The target was the ribonuclease VapC from the Patescibacteria group. Its binding site was a largely helical surface with adjoining loops, where hydrophobic side chains lay among charged and polar ones.

Target sequence: MTRVFIDSSFFKAFVDPKDDFHTRAKGLWKKFVFHGQSLVTSNYILDETYTLIRCKLHLQKALQLRGILSHDALNLDVIRVTVDDDACAWGWFEKNWSKLSFTDCVSFAVMKRIGLTDVATFDTHFKRAGFTIVNTT

Starting sequence of the 70-residue minibinder: SRSRGRSEAFERYLAMSPPEQLRRFVEFLDLILGLFKSDLGNGVSEAEIAEDVRPARAAAARYARQLAAQ

Co-folded model of the target and the binder:
């Protein structure tokens, strides 16, 4: 089964009803859950996600998302970022791409290390880095 | 050990009996619906919430039938 990486922009869109991509994120989430899609994220993505949601929305949303992401009926694997992932991220980070975040670069390194090509995201840097964004339109 | 993430929990879920998997799946859907219901009064209408609830219940029913057919 093809594994799909999920980044912070997807999680934020999923939980925030005012996000322009909220309806799309909900639709993708339903497809993932209904088909038992193998999902992957990283501890760096979750760190950024919970902080972002608490700061932009509120604590209750972050705790509700944690409950969803920790449930055993969800096929989600949380990959631990390694020292080598951090080191490789700097090669990506040196690219002159507007607003490229270090967390994006770590995600690229993780995805390359574990052989992922597909990502659920609304951040176009993933496409520029050579990954396939699932079902954006 | 350190690779024991969500995927190990999901494997245990897959090993459960169909009735238990259904109970866990319904719990999971209730968490998701609870997230959406918390938006009432924050720019999200009851109609928008109802739109999410109806398909989620239909998906649970389809999932239950798939489990029973295994």
């Amino acid at each position: 089964m093809t594994r799909v990486f999920i980044d912070s922009s997807f999680f934020k869109a999923f939980v925030d009803p005012k996000d322009d991509f909220h309806t799309r994120a909900k639709g993708l989430w339903k497809k993932f859950v209904f088909h038992g899609q193998s999902l992957v994220t990283s501890n760096y993505i979750l760190d950024e996600t919970y902080t972002l949601i608490r700061c932009k929305l509120h604590l209750q949303k972050a705790l509700q998302l944690r409950g969803i992401l920790s449930h055993d009926a969800l096929n989600l694997d949380v990959i631990r970022v390694t020292v080598d992932d951090d080191a490789c991220a700097w090669g990506w980070f040196e690219k002159n791409w507007s607003k490229l975040s270090f967390t994006d670069c770590v995600s690229f390194a993780v995805m390359k290390r574990i052989g992922l090509t597909d990502v659920a995201t609304f951040d176009t840097h993933f496409k520029r880095a050579g990954f396939t964004i699932v079902n954006t339109t | 050990s350190r690779s024991r993430g969500r995927s190990e929990a999901f494997e245990r879920y897959l090993a459960m009996s169909p009735p238990e998997q259904l109970r866990r799946f319904v719990e999971f859907l209730d968490l998701i619906l609870g997230l959406f219901k918390s938006d009432l009064g924050n720019g999200v209408s009851e109609a928008e919430i109802a739109e999410d609830v109806r398909p989620a219940r239909a998906a649970a029913a389809r999932y239950a039938r798939q489990l029973a057919a295994q």

All structures and binding effects were predicted from modelled interfaces, and none was measured. In the starting complex, the binder's second helix laid Phe25, Phe28, Leu31, Ile32, Leu35 and Phe36 across a target surface that included Phe14, Val33, Ile68 and His71. The first helix met the target loop from Asp72 to Asn75, while Asp52 in the third formed salt bridges with target Lys26 and Lys30. Each substitution was made in the baseline, the best design up to that round, and compared with it.

Applied to the starting design, Leu31Phe in the second helix was predicted to disfavor binding. The leucine had rested against target Ile68 and His71, whereas the phenylalanine kept His71 but exchanged Ile68 for Gly67. The rigid ring may have been too bulky to settle against Ile68, and leucine was retained.

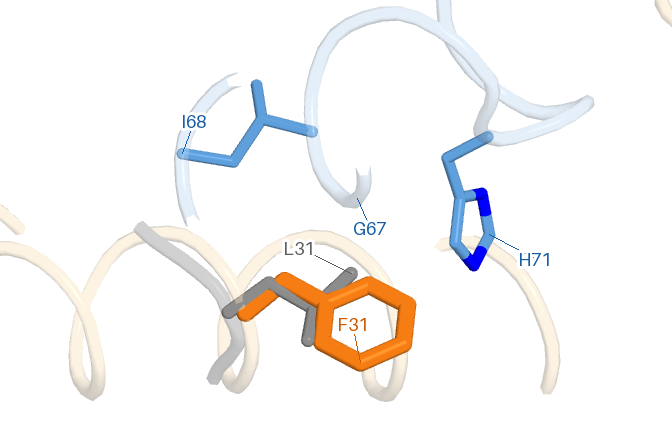
Leu31Phe, with the old side chain in gray, the new one in orange, and target Gly67, Ile68 and His71 in blue. Throughout, dashed lines are the polar contacts of just the one model drawn; the text goes by what most predictions agree on, which may be fewer bonds.

The Leu35Arg mutant, altered one helical turn further along, looked like a large step backward in the predictions and was discarded. The leucine had nestled among target Phe14, Lys61, Gln64 and Ile68, but the arginine variant could not be placed reliably. Burying a positive charge in hydrophobic surroundings, next to a lysine, was a plausible cause.

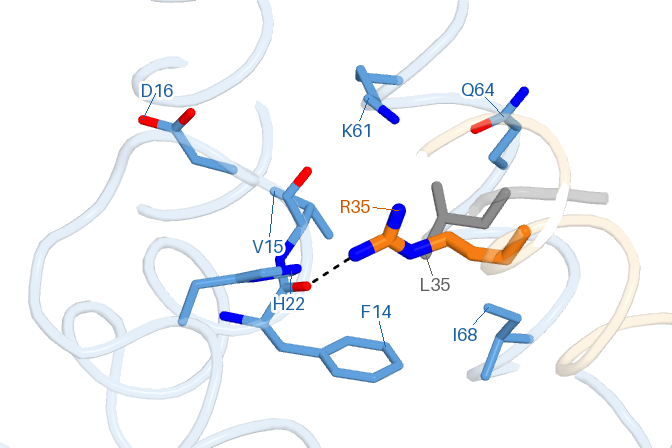
Leu35Arg, shown with target residues including Phe14, Lys61, Gln64 and Ile68.

Following Val44Tyr, in the loop after the second helix, the binder was expected to hold the target about as tightly as the baseline. A nonpolar contact with target Pro17 gave way to a hydrogen bond with target Lys26, perhaps an even trade. Valine stayed.

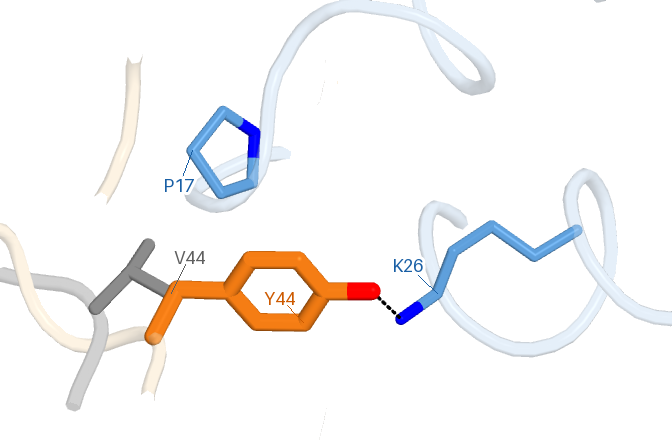
Val44Tyr beside target Pro17 and Lys26.

After Phe10Lys in the first helix, the computed affinity was lower. The ring had covered target Ala73, Leu74 and Asn75. The lysine instead formed a salt bridge with target Asp77, and binder Ala9 lost contact with target Asp72. The ion pair apparently did not replace what the aromatic ring had supplied, and the substitution was dropped.

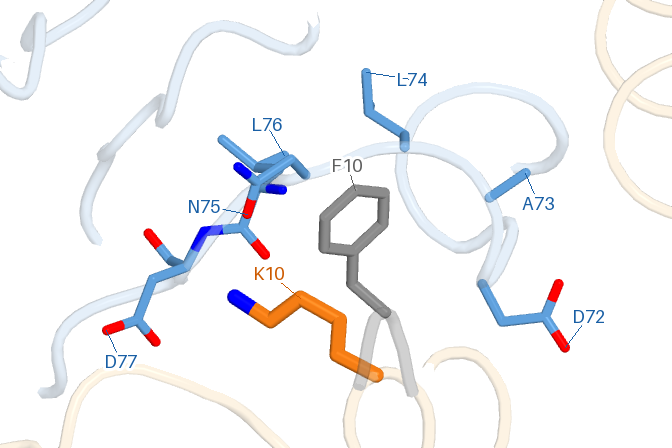
Phe10Lys with the target segment from Asp72 to Asp77.

For Asp39Asn, near the end of the second helix, the predicted verdict was beneficial. Both side chains touched target Pro17, but the salt bridge to target Lys61 became a hydrogen bond, and binder Leu35 shifted from target Phe14 to Val15. A neutral amide generally costs less to withdraw from water than a carboxylate, although the contacts did not establish this as the cause. The variant became the baseline.

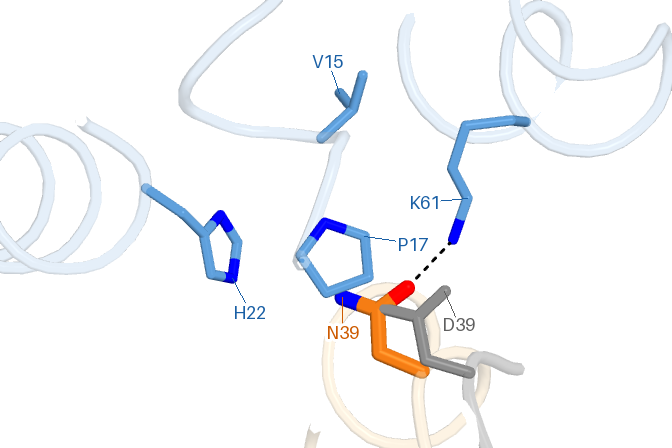
Asp39Asn among target Val15, Pro17, His22 and Lys61.

Applied to this new baseline, Phe28Ile in the second helix favored binding in the model and was carried forward. The isoleucine kept the ring's contacts with target His71, Ala73 and Leu74 but gave up Val33 and Ile68. Binder Ile32 now reached target Phe14 and Val33, and binder Leu29 reached target Phe34, although the backbone hydrogen bond from binder Gly34 to target Gln64 was lost. The smaller side chain may have let its neighbours seat more closely.

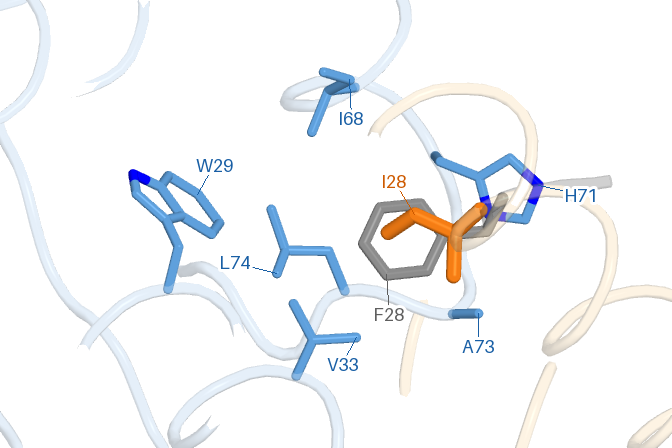
Phe28Ile with target Trp29, Val33, Ile68, His71, Ala73 and Leu74.

The Phe25Met mutant, changed one turn earlier in that helix, appeared to be a severe setback for predicted binding. Methionine still touched target Val33, and the hydrogen bond from binder Gly34 returned. However, binder Ile28 lost target Ala73, and binder Ile32 lost target Phe14 and Val33. This suggested that the rigid ring supported the surrounding packing in a way a flexible chain could not. Phenylalanine was kept.

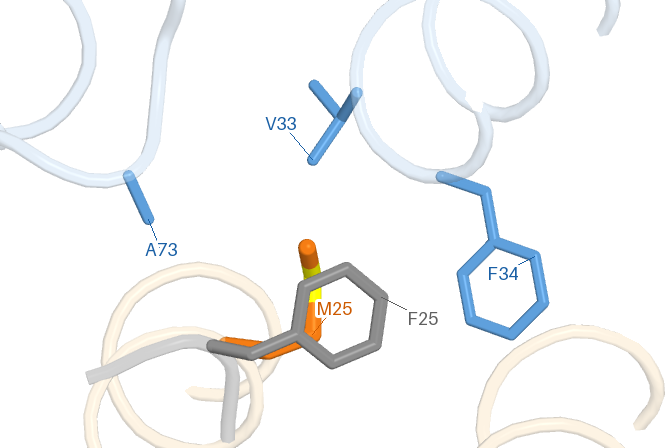
Phe25Met near target Val33, Phe34 and Ala73.

Following Pro55Trp in the third helix, the design was predicted to bind more tightly. Where proline had touched target Phe34, tryptophan lay against target Lys30 and Val33 and hydrogen-bonded to the Lys30 backbone. The indole, a broad nonpolar face with a hydrogen-bond donor, probably suited this patch on both counts. Binder Ile32 and Phe36 also gained target Trp29 and Lys30, respectively, and binder Arg62 bonded to the backbone of target Phe34. In exchange, binder Leu29, Ile32 and Leu35 lost their respective contacts with target Phe34, Phe14 and Lys61. Trp55 joined the baseline.

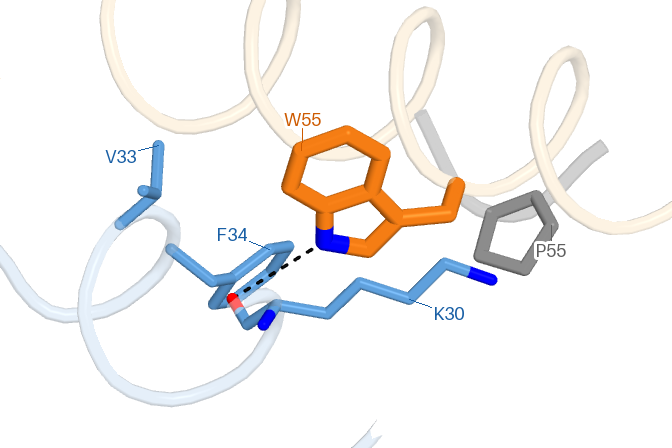
Pro55Trp alongside target Lys30, Val33 and Phe34.

After Leu31Ile, the modelled affinity was about the same. In this baseline the leucine leaned on target His71, whereas isoleucine met target Ile68, seemingly a comparable contact. Binder Ile32 parted from target Trp29, and binder Asn42 lost a hydrogen bond to target Lys18, without evident net cost. The substitution was not adopted.

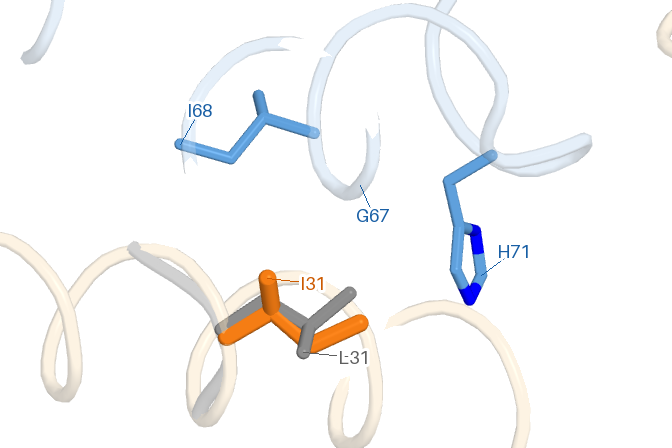
Leu31Ile with target Gly67, Ile68 and His71.

The next round tested Ala9Gly in the first helix, and the computed effect was inconsequential. Removing the methyl group left only a glancing contact with target Asp72, against which the alanine had rested. That small contact probably contributed little, and the baseline stood.

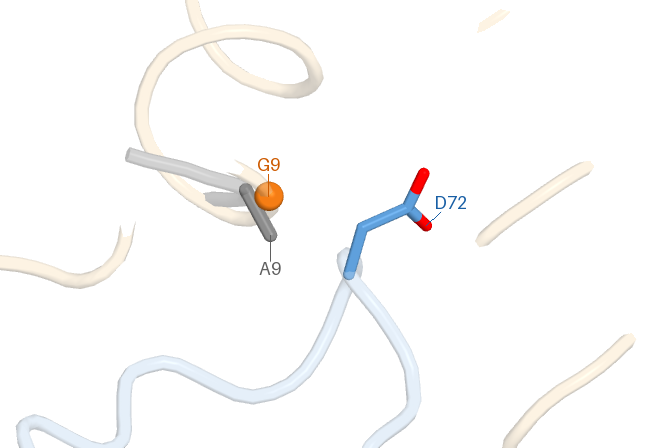
Ala9Gly next to target Asp72.

Applied to the baseline, Met16Lys in the loop after the first helix was predicted to be binding-neutral and was set aside. Both side chains merely grazed target Asp72, so the added positive charge yielded no salt bridge. Binder Ile32 again lost target Trp29 with no apparent penalty.

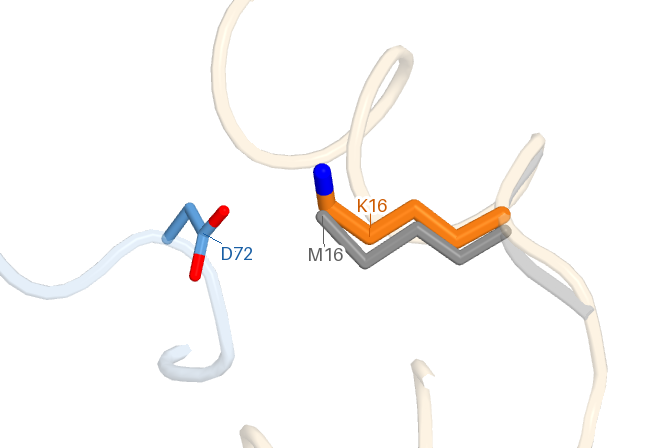
Met16Lys shown with target Asp72.

The Phe25Tyr mutant looked equivalent to the baseline in the predictions and was not taken up. Tyrosine preserved the contact with target Val33 and added a hydrogen bond to its backbone. Taken with the methionine result, this implied that the ring was what mattered, with the new bond perhaps only repaying the hydroxyl's lost contact with water.

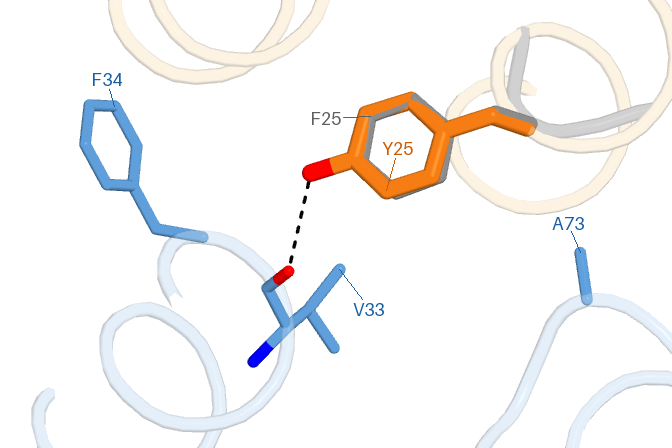
Phe25Tyr near target Val33, Phe34 and Ala73.

Following Tyr13Leu in the first helix, binding was expected to be about as tight as before. Leucine covered target Asp72 and Ala73 as tyrosine had, so these contacts did not seem to require a ring. Elsewhere, binder Arg2 gained a salt bridge to target Asp77 and binder Ile32 lost target Trp29. Tyrosine remained.

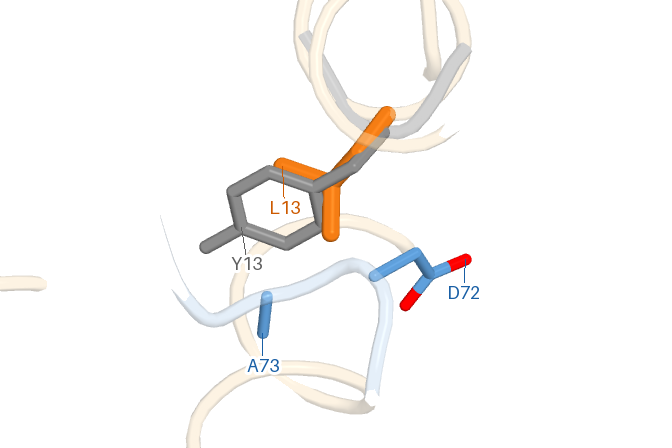
Tyr13Leu beside target Asp72 and Ala73.

After Tyr13Asp at the same position, the predicted affinity was essentially unchanged. Aspartate made no consistent contact with the target, binder Ala9 lost target Asp72, and binder Phe10 lost target Ala73 and Leu74. The contacts did not explain why these losses were tolerated when similar ones had accompanied the decline with Phe10Lys. The baseline was left as it was.

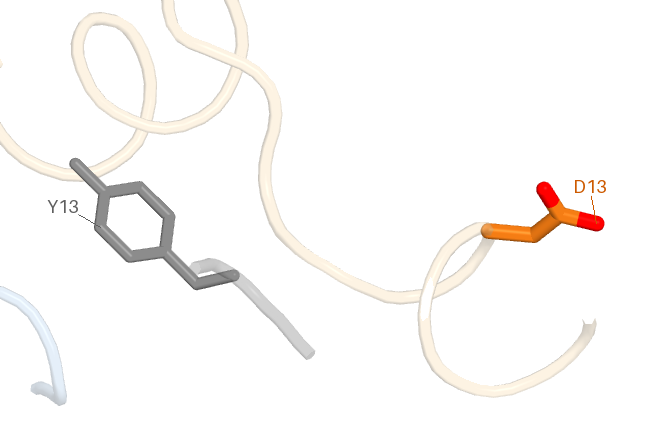
Tyr13Asp, with the previous binder superimposed on the new pose.

When Glu27Lys in the second helix was assessed, its computed effect was negligible. The glutamate's hydrogen bond to target His71 was replaced by packing of the lysine against the same residue. Tolerance of a charge reversal suggested that neither the charge nor the bond was essential. Glutamate was retained.

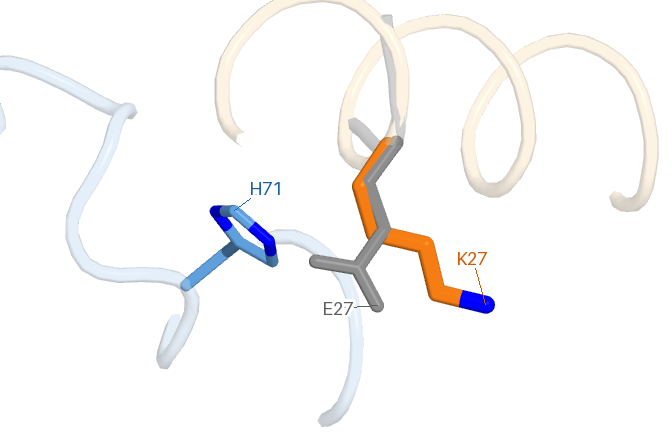
Glu27Lys next to target His71.

Introduced into the baseline, Phe10Tyr was neutral for modelled binding and was not kept. Tyrosine lay over target Ala73, Leu74 and Asn75 just as phenylalanine had. The contrast with lysine was consistent with a preference for an uncharged aromatic side chain against this loop.

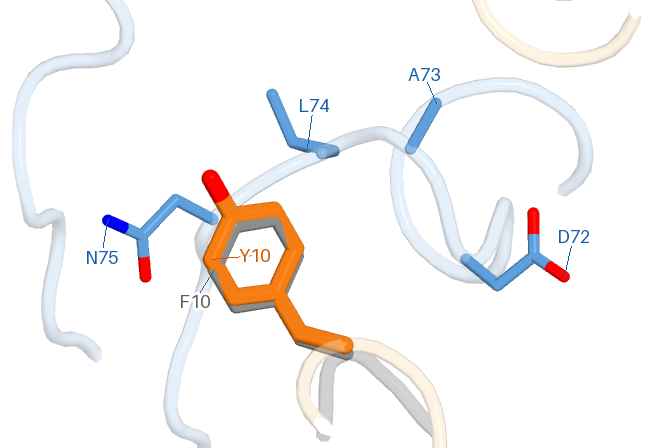
Phe10Tyr with target Asp72, Ala73, Leu74 and Asn75.

The Asn39Asp mutant, which reversed an earlier substitution, looked neither better nor worse in predicted binding. Contact with target Pro17 persisted, the salt bridge to target Lys61 returned, and binder Leu35 moved back from target Val15 to Phe14. Binder Ile32 and Phe36 lost target Trp29 and Lys30, respectively. The amide's earlier advantage may therefore have depended on its setting, since the binder had by now acquired Ile28 and Trp55. Asparagine stayed in the baseline.

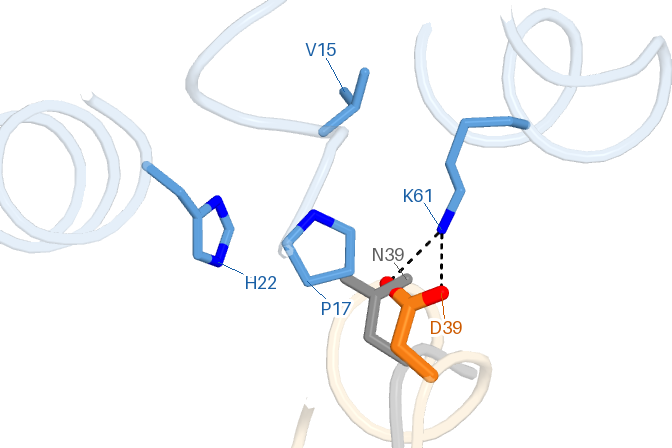
Asn39Asp among target Val15, Pro17, His22 and Lys61.

Following Arg6His, in the loop before the first helix, the design was expected to bind about as tightly as the baseline. Arginine had only brushed target Asn75 and Asp77, whereas histidine hydrogen-bonded to Asn75. Competition from water at the rim of the site may have limited the value of this bond, and the substitution was not carried forward.

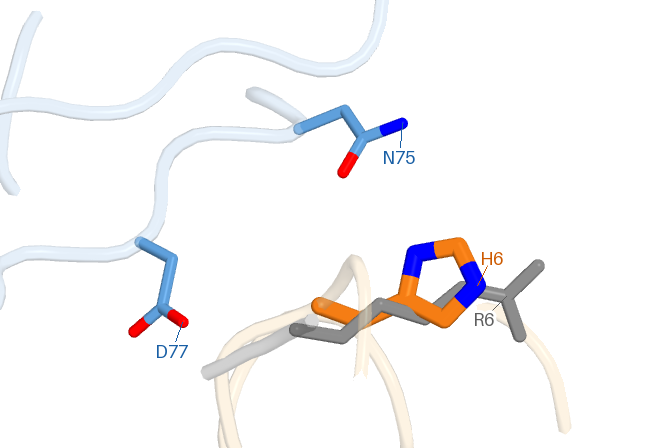
Arg6His near target Asn75 and Asp77.

After Leu31Val, the computed affinity was much the same, and leucine was kept. Like isoleucine, valine touched target Ile68 in place of His71, while binder Ile32 lost target Trp29. The position thus appeared to accept several branched aliphatic side chains, whereas the larger phenylalanine had fared worse in the starting design.

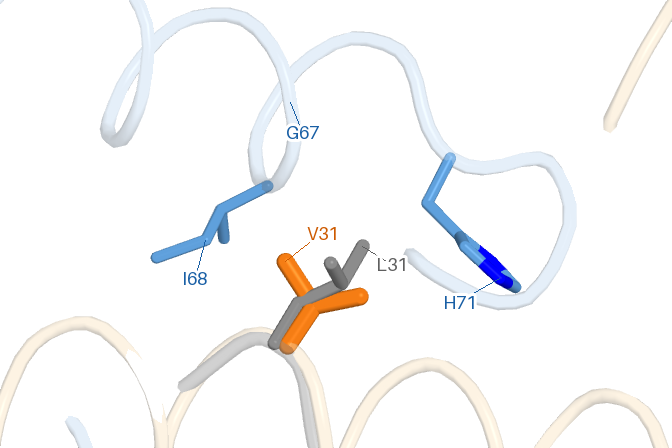
Leu31Val with target Gly67, Ile68 and His71.

The best design of the series combined Phe28Ile, Asp39Asn and Pro55Trp. It ranked far above the start in predicted binding, and its interface was modelled with confidence.

Final sequence: SRSRGRSEAFERYLAMSPPEQLRRFVEILDLILGLFKSNLGNGVSEAEIAEDVRWARAAAARYARQLAAQ

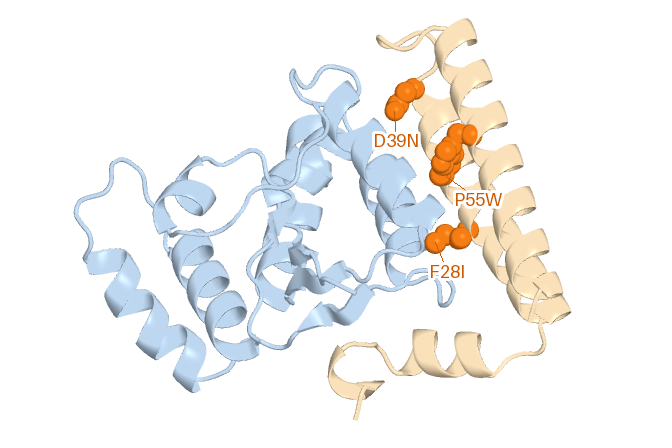
The final complex, with the target in pale blue, the binder in pale orange, and the side chains that differ from the start as orange spheres.

Overall, the predictions favored a binder whose second helix presented a closely fitted hydrophobic face to target Phe14, Trp29, Val33, Ile68 and His71. On that face they favored an aromatic ring at position 25, isoleucine over phenylalanine at 28, a branched aliphatic residue at 31 and leucine at 35. Binder Ile32 and Phe36 completed the face and Asp52 paired with the target's lysines, although none of these was varied. On the flanking helices, the preferences were for phenylalanine or tyrosine at position 10 and for tryptophan at 55, where it met target Lys30 and Val33. Asparagine at binder position 39 did at least as well as aspartate, while positions 6, 9, 13, 16, 27 and 44 were indifferent to the substitutions tried, even those that added a hydrogen bond. The binder residues to avoid, according to the predictions, were above all arginine at 35 and methionine at 25, followed by lysine at 10 and phenylalanine at 31.